The target is an RNA polymerase sigma factor 70 region 4 type 2 domain-containing protein from a Chloroflexota bacterium.

Target sequence: MQCSETCTTRAIVVLPPKFRRIVYLRCWRDLSFTEIGHLLKMPEATAKTYFYRARPLLGAALASSVQSASAS

Starting antibody Fv, numbered sequentially along each chain: VH: EVQLVESGGGVVQPGRSLRLSCAASGFTFRRAAMHWVRQAPGKGPEWVAVIETIFGFSHSADSVKGRFTISRDNSFNTLYLQMNSLGPEDTAVYYCARSEFDEELFDFDDNLDFWGQGTLVTVSS VL: QSVLTQPPSVSGAPGQRVTISCTGSSSIDLEDNDVHWYQQLPGRAPKLLIFDDDERHSGVPDRFSGSKSGTSASLAITGLQTEDEAYYYCQSEEMDSPDRVFGGGTKVTVL

Backbone model:
Amino acid sequence: MQCSETCTTRAIVVLPPKFRRIVYLRCWRDLSFTEIGHLLKMPEATAKTYFYRARPLLGAALASSVQSASAS
Amino acid sequence: EVQLVESGGGVVQPGRSLRLSCAASGFTFRRAAMHWVRQAPGKGPEWVAVIETIFGFSHSADSVKGRFTISRDNSFNTLYLQMNSLGPEDTAVYYCARSEFDEELFDFDDNLDFWGQGTLVTVSS
Amino acid sequence: QSVLTQPPSVSGAPGQRVTISCTGSSSIDLEDNDVHWYQQLPGRAPKLLIFDDDERHSGVPDRFSGSKSGTSASLAITGLQTEDEAYYYCQSEEMDSPDRVFGGGTKVTVL
């Protein structure tokens, strides 16, 4: 999944922890799934699975983010 | 030394409002995620809300959504909870607690590593 | 109706080992989410004891340990001491939201 402007930090914070961390590490830190697996103590294939499962969750979070997020 | 000191608790009638404060010291307040957690008599803790300023996110439990508002003032290292339309089910000790930011994961810890001693809110007629 | 289920009580004699289980419901996937443990002494606020399944918080004696297997997590206390008499709570997050969730608590009684 290619990261884009729809991959905002505001959208990812509503995801469950493993999903948001993998999305951040992949999209902002540009870590490989092997590197993410080492950091999060999971197999590379598992990290890849979480990343692709995160895509519909991000879509749902972006659809609702206008009303639920606050900024200081 | 990390300190979190809650205040503003008391006895209020149903339907009324109350504002809690939590004074923080001993850590970089604006970098921490701050939470309210309540504990009704004889029960386990119930998470209420979180607010943080790195991503600009806040969120509240469904049980209080629309009635309670979490906010913070980073200039005065103070966390707030505005509680409206209070009912007997809101009677509890209210704790403020923190989650630290993990720079390696670029994310807040899931645990609550420091808690205040709490302030008691009693809603009774 | 806690989504994290703990036994209501456990007991042991001084020096013994006790364990406390924490089991997630269908809405809490402990395989995907870390489990944290808190000790609450009488009249006190909860205090973080174990985080990320098995990491001891600063200052916590090594007789406290955590583990997780499948959908169940466990806190073990070895060399049980009278000051360990307290309530213990597990905590994790909801599967589909960032909400923190706590177990109902387990009272440890030292005989």
């Amino acid at each position: 999944m290619q990261c884009s402007e729809t991959c905002t930090t505001r959208a990812i914070v509503v995801l469950p922890p493993k999903f948001r961390r993998i999305v951040y590490l992949r999209c902002w830190r540009d870590l490989s799934f092997t590197e993410i697996g080492h950091l999060l103590k999971m197999p590379e294939a598992t990290a890849k699975t979480y990343f692709y499962r995160a895509r519909p969750l991000l879509g749902a979070a972006l659809a609702s983010s206008v009303q639920s997020a606050s900024a200081s | 030394e990390v300190q979190l000191v809650e205040s503003g608790g008391g006895v209020v009638q149903p339907g009324r409002s109350l504002r809690l404060s939590c004074a923080a010291s001993g850590f970089t307040f604006r970098r921490a995620a701050m939470h309210w957690v309540r504990q009704a008599p004889g029960k386990g803790p119930e998470w209420v809300a979180v607010i943080e300023t790195i991503f600009g996110f806040s969120h509240s439990a469904d049980s209080v959504k629309g009635r309670f508002t979490i906010s913070r003032d980073n200039s005065f290292n103070t966390l707030y909870l505005q509680m409206n339309s209070l009912g007997p089910e809101d009677t509890a000790v209210y704790y403020c607690a923190r989650s630290e930011f993990d720079e390696e994961l670029f994310d807040f810890d899931d645990n609550l590593d420091f808690w205040g001693q709490g302030t008691l809110v009693t809603v009774s007629s | 109706q806690s989504v994290l289920t703990q036994p209501p009580s456990v007991s042991g004699a001084p020096g013994q080992r006790v364990t406390i289980s924490c089991t997630g419901s269908s809405s809490i996937d402990l395989e995907d989410n870390d489990v944290h443990w808190y000790q609450q002494l009488p009249g006190r606020a909860p205090k973080l004891l174990i985080f990320d399944d098995d990491e001891r918080h600063s200052g916590v004696p090594d007789r406290f340990s955590g583990s997780k297997s499948g959908t169940s997590a466990s806190l073990a206390i070895t060399g049980l001491q009278t000051e360990d008499e307290a309530y213990y709570y597990c905590q994790s997050e909801e599967m589909d939201s960032p909400d923190r969730v706590f177990g109902g608590g387990t009272k440890v009684t030292v005989l």

Every structure and outcome here comes from computer prediction, not from an assay.

## Trial 1: VL 32 and 93

Swap in VL D32->G and E93->D, and the binder is predicted to bind much like the starting design, which remains the template. In CDR-L1, D32 only grazes target K18, while glycine lies loosely near K18, M42 and Y50. Neither acid at CDR-L3 position 93 holds a steady contact. VL E55 gains a salt bridge to target K41, without apparent benefit.

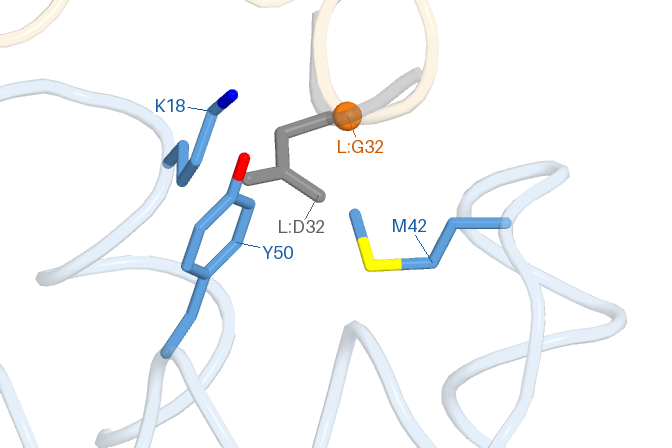
VL D32->G near target K18, M42 and Y50, with the old binder overlaid on the new pose (old side chain gray, new orange, target blue). Throughout, dashed lines are the polar contacts of just the one model drawn; the description keeps to bonds found in a majority of the models.

## Trial 2: VH 56 and 106

As for VH G56->Y and F106->W, the binder ends up with weaker predicted binding. G56 in CDR-H2 has no steady contact, while F106 in CDR-H3 rests against target Y24. The mutant has no reliable pose to inspect. Both mutations add bulk, so either could be crowding the site.

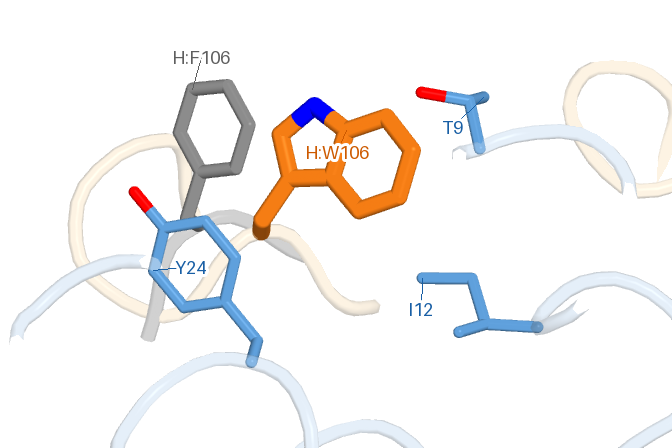
VH F106->W with target T9, I12 and Y24.

## Trial 3: VH 106 and 107, VL 55

VH F106->V and D107->R with VL E55->D seem to diminish predicted affinity, and the pose becomes uncertain. Valine removes the ring that meets target Y24. D107 forms salt bridges with target R20 and R21, so arginine would plausibly replace attraction with repulsion. E55 in CDR-L2 only brushes target K41. None is tested alone, and the template stays.

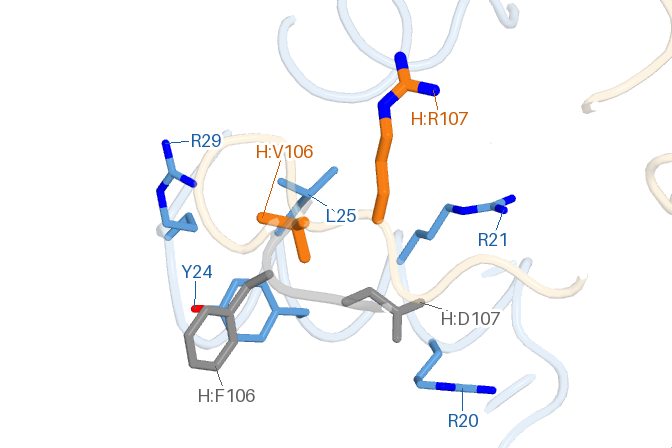
VH F106->V and D107->R with target R20, R21, Y24, L25 and R29.

## Trial 4: VL 33 and 34

The model says VL N33->L and D34->F strengthen the interface, making this the new template. D34 has no steady contact, but phenylalanine packs against target P17 and K18, whose ring and carbon chain offer nonpolar surface. Position 33 stays peripheral, its light touch extending from target K18 to P16 and P17.

Nearby, VL E31 gains backbone hydrogen bonds with target K18 and Y50, and VL D32 pairs with target R53. The pair may help by seating the whole of CDR-L1.

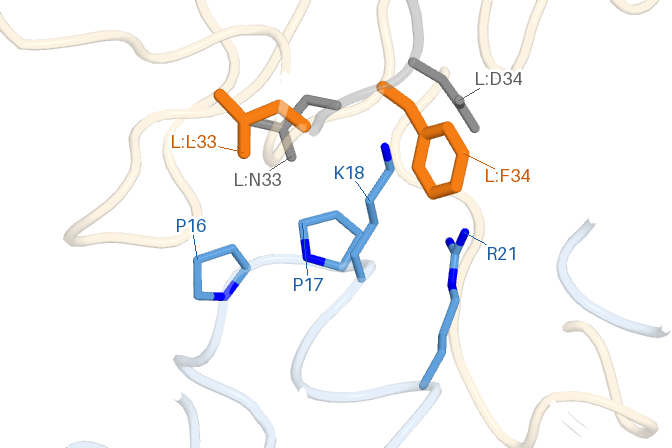
VL N33->L and D34->F with target P16, P17, K18 and R21.

## Trial 5: VH 108 and 109, VL 33

With VH F108->Y, VH D109->E and VL L33->I, predicted binding deteriorates. Locally, little changes: 108 keeps its backbone hydrogen bond to target R21, 109 still skims that arginine, and I33 brushes only target K18.

The pose shifts, however. VL F34 and D52 gain contacts around target L40 and K41, while VH F57, L105 and D110 lose packing against target V13, R21 and P17, respectively. The trade may be unfavorable, and the mutations are dropped.

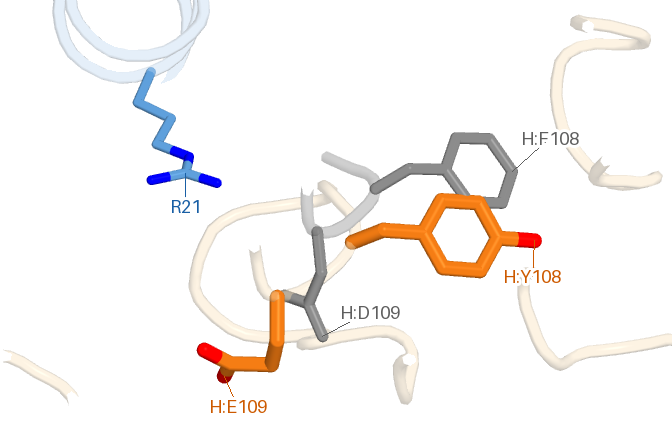
VH F108->Y and D109->E beside target R21.

## Trial 6: VH 105 and 106, VL 34

Following VH L105->F, VH F106->L and VL F34->I, the binder is expected to hold the target less tightly. In the template, L105 sits against target R21, L25 and L39, F106 against T9 and Y24, and F34 against P17 and K18. The replacements are all hydrophobic, yet no dependable pose emerges, suggesting that shape matters at one or more of these sites.

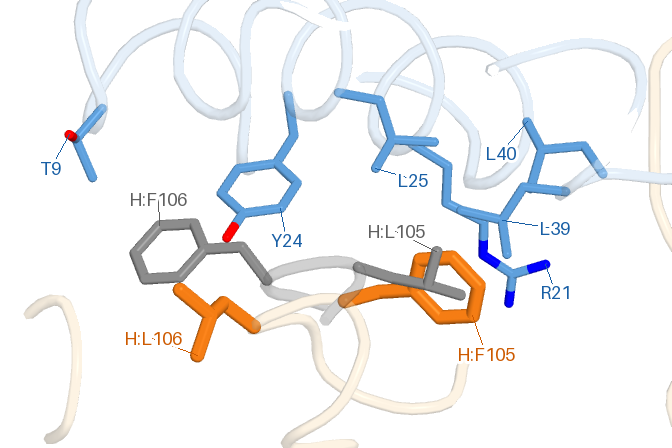
VH L105->F and F106->L with target T9, R21, Y24, L25, L39 and L40.

## Trial 7: VH 105

Swap in VH L105->E and the binder ends up far weaker in the prediction, with no trustworthy pose. This lone mutation shows how much the position matters. Although target R21 is close enough to make an acid look attractive, the leucine also nestles against target L25 and L39. Glutamate probably sacrifices that packing and pays to bury a charge.

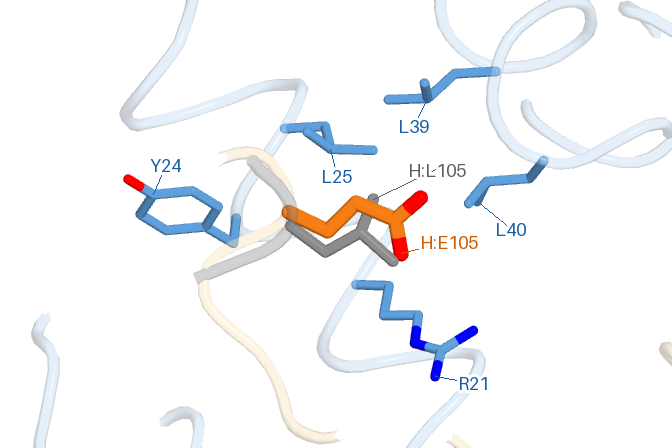
VH L105->E with target R21, Y24, L25, L39 and L40.

## Trial 8: VL 32

As for VL D32->G alone, the binder is predicted to bind better and becomes the template. That is surprising, since D32 hydrogen-bonds to and packs against target Y50 and forms a salt bridge with R53. Glycine merely skirts target K18, M42, T46 and Y50.

Its flexibility may let the loop resettle. In the shifted pose, VL E31, L33 and F34 gain packing against target P43, K18 and L40, respectively, while VH F57 and D110 lose some. The same mutation brought no gain in trial 1, where it came with E93->D and lacked L33 and F34, so context seems to matter.

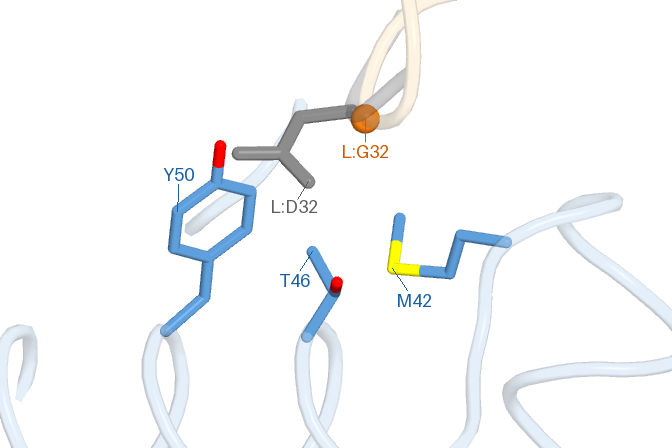
VL D32->G near target M42, T46 and Y50, with the old binder overlaid on the new pose.

## Trial 9: VH 106, VL 34 and 96

VH F106->N with VL F34->W and D96->E seems to lower the modelled affinity. N106 still meets target Y24, but without an aromatic face. Where F34 packs against target L40 and K41, tryptophan keeps L40 and hydrogen-bonds to its backbone but loses the K41 packing. VL 96 goes from grazing target P16 to a salt bridge with R53. The new polar contacts may not repay the lost nonpolar surface, and the template stands.

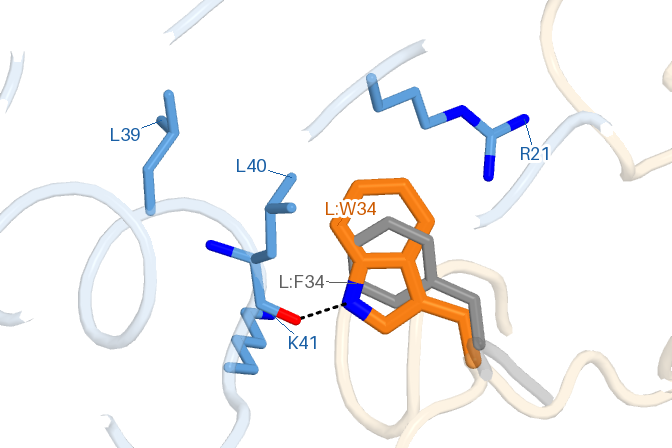
VL F34->W with target R21, L39, L40 and K41.

## Trial 10: VH 33, VL 98

The model says VH A33->G and VL P98->H weaken the interface. VH 33, in CDR-H1, makes no steady contact either way. P98 in CDR-L3 lightly touches target P17, whereas histidine packs against target V14 and L15 and hydrogen-bonds to the V14 backbone. These contacts do not explain the loss, though both mutations could loosen their loops.

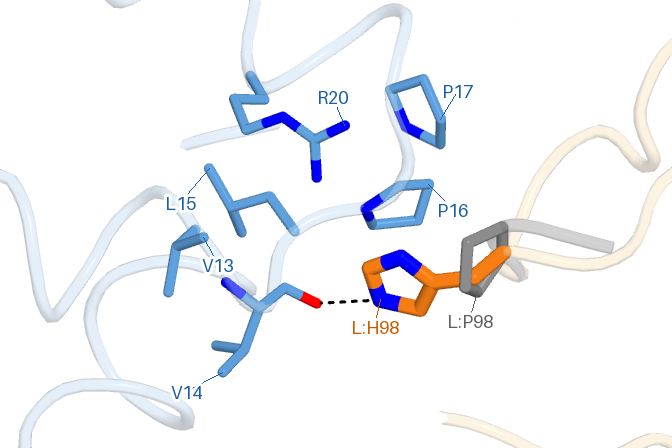
VL P98->H with target V13, V14, L15, P16, P17 and R20.

## Trial 11: VH 103

With VH E103->P, predicted binding holds steady, and the template is unchanged. The glutamate has no lasting target contact, and proline only just reaches target Y24. This CDR-H3 position apparently tolerates both losing its charge and stiffening its backbone.

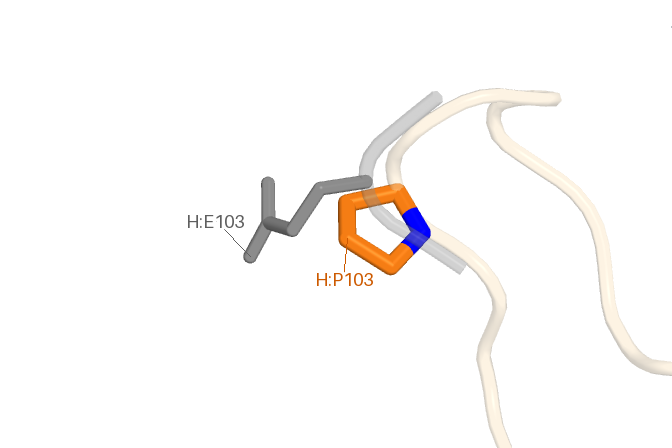
VH E103->P, with no target residue close enough to be drawn.

## Trial 12: VL 31 and 96

Following VL E31->V and D96->F, the binder is predicted to bind less tightly. E31 packs against target P43, but valine loses that contact and only brushes T46 and Y50. F96 packs against target P16 and F19, where aspartate barely reached P16. Losing the P43 contact, or two acids facing a basic target, may outweigh this gain. Neither mutation is kept.

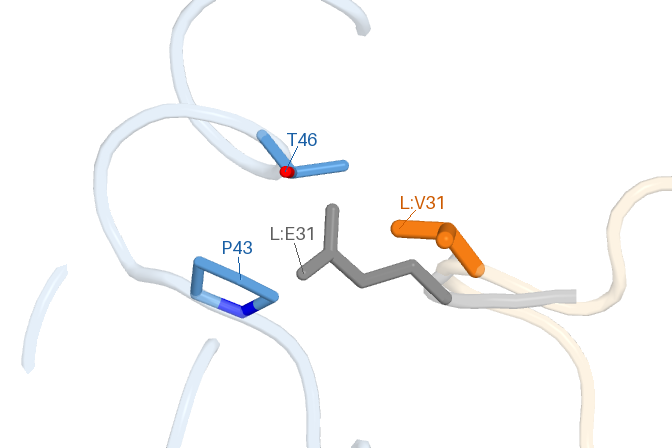
VL E31->V with target P43 and T46.

## Trial 13: VH 104 and 110, VL 55

Swap in VH E104->D, VH D110->E and VL E55->L, and predicted binding is far weaker. The shorter D104 keeps a backbone hydrogen bond with target R29 but no longer packs against L39. L55 cannot make the salt bridge that E55 forms with target K41. E110 retains the salt bridge to target R21 and adds packing there, and VL E93 also pairs with R21. Positions 104 and 55 are thus the likelier sources of the drop.

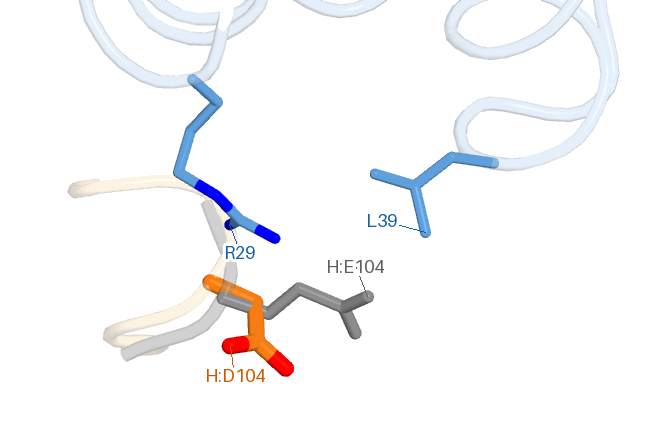
VH E104->D with target R29 and L39.

## Trial 14: VH 107 and 110, VL 31

As for VH D107->E, VH D110->E and VL E31->T, the binder ends up with better predicted binding and takes over as the template. Both acids keep their charge but reach farther. D107 bridges target R20 and R21, while E107 keeps R20 and packs against P17. E110 extends its salt bridging from target R21 to K18 as well. T31 preserves the packing against target P43.

Elsewhere, VH F55 gains target R20 and VL M95 gains target F19, while VH F108 loses its backbone hydrogen bond to target R21. The longer acids may fit this basic cluster better, though no mutation is isolated.

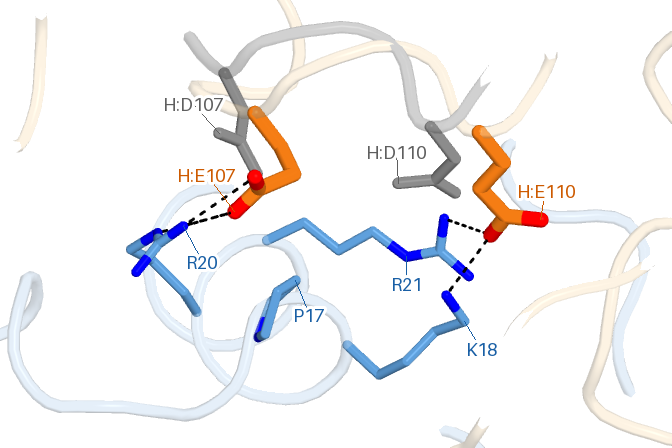
VH D107->E and D110->E with target P17, K18, R20 and R21.

## Trial 15: VH 57 and 102, VL 33

VH F57->Y and D102->N with VL L33->F seem to enhance predicted affinity, and all are kept. Y57 lightly touches target P17 and R20, where F57 has no steady contact, and VH 102 remains uninvolved. F33 packs against target K18 as leucine does, perhaps offering the lysine a broader face. VL P98 gains packing with target P17, while VL E93 loses a salt bridge to K18. These modest changes do not clearly explain the gain.

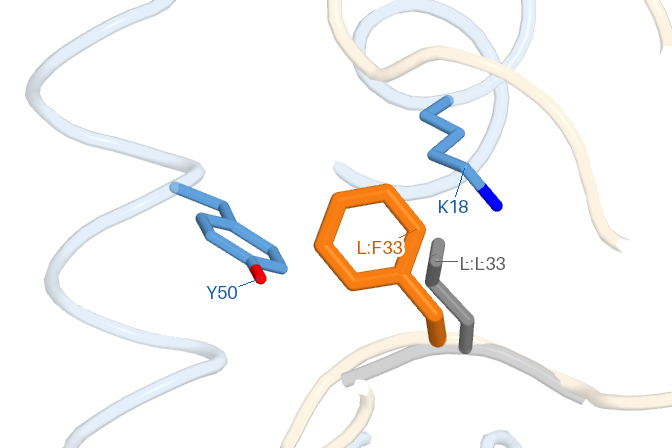
VL L33->F with target K18 and Y50.

## The resulting binder

The trial 15 design is the best overall, with a confidently modelled interface and far better predicted binding than the start. It carries VH F57->Y, D102->N, D107->E and D110->E, plus VL E31->T, D32->G, N33->F and D34->F.

Final sequence: VH: EVQLVESGGGVVQPGRSLRLSCAASGFTFRRAAMHWVRQAPGKGPEWVAVIETIFGYSHSADSVKGRFTISRDNSFNTLYLQMNSLGPEDTAVYYCARSEFNEELFEFDENLDFWGQGTLVTVSS VL: QSVLTQPPSVSGAPGQRVTISCTGSSSIDLTGFFVHWYQQLPGRAPKLLIFDDDERHSGVPDRFSGSKSGTSASLAITGLQTEDEAYYYCQSEEMDSPDRVFGGGTKVTVL

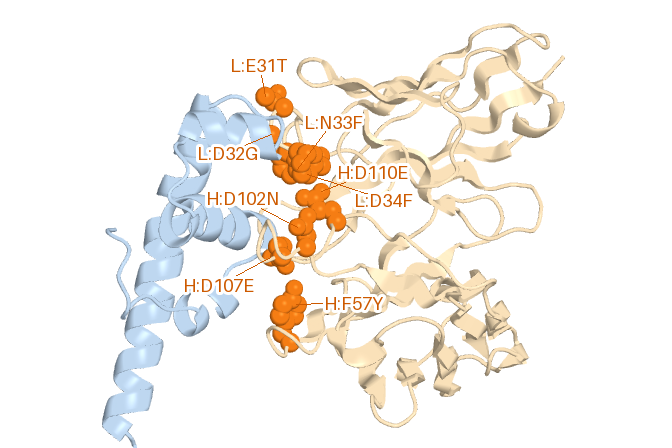
The final complex, with the target pale blue, the binder pale orange and side chains that differ from the start as orange spheres.

The predictions favor hydrophobic anchors surrounded by acids. VH 105 suits leucine, against target L25, L39 and L40. VH 106 suits phenylalanine, against target T9, I12 and Y24; every replacement fared worse, though always alongside other mutations. In CDR-L1, the favored arrangement is glycine at VL 32 followed by phenylalanines at 33 and 34, covering target K18, R21, L40 and K41. VH F55 and VL T31, M95 and P98 add further packing.

Around these, the modelled interface pairs VH E107 and E110 with target K18, R20 and R21, VH E104 with R29, VL D54 and E55 with K41, and VL D96 with R53.

The predictions argue most clearly against putting an acid at VH 105. More tentatively, they discourage reshaping the anchors at VH 106 and VL 34, reversing the charge at VH 107, shortening VH E104 or removing the acid at VL 55. They also caution against chasing individual contacts, since a design can gain a salt bridge and fare worse, or give one up and improve.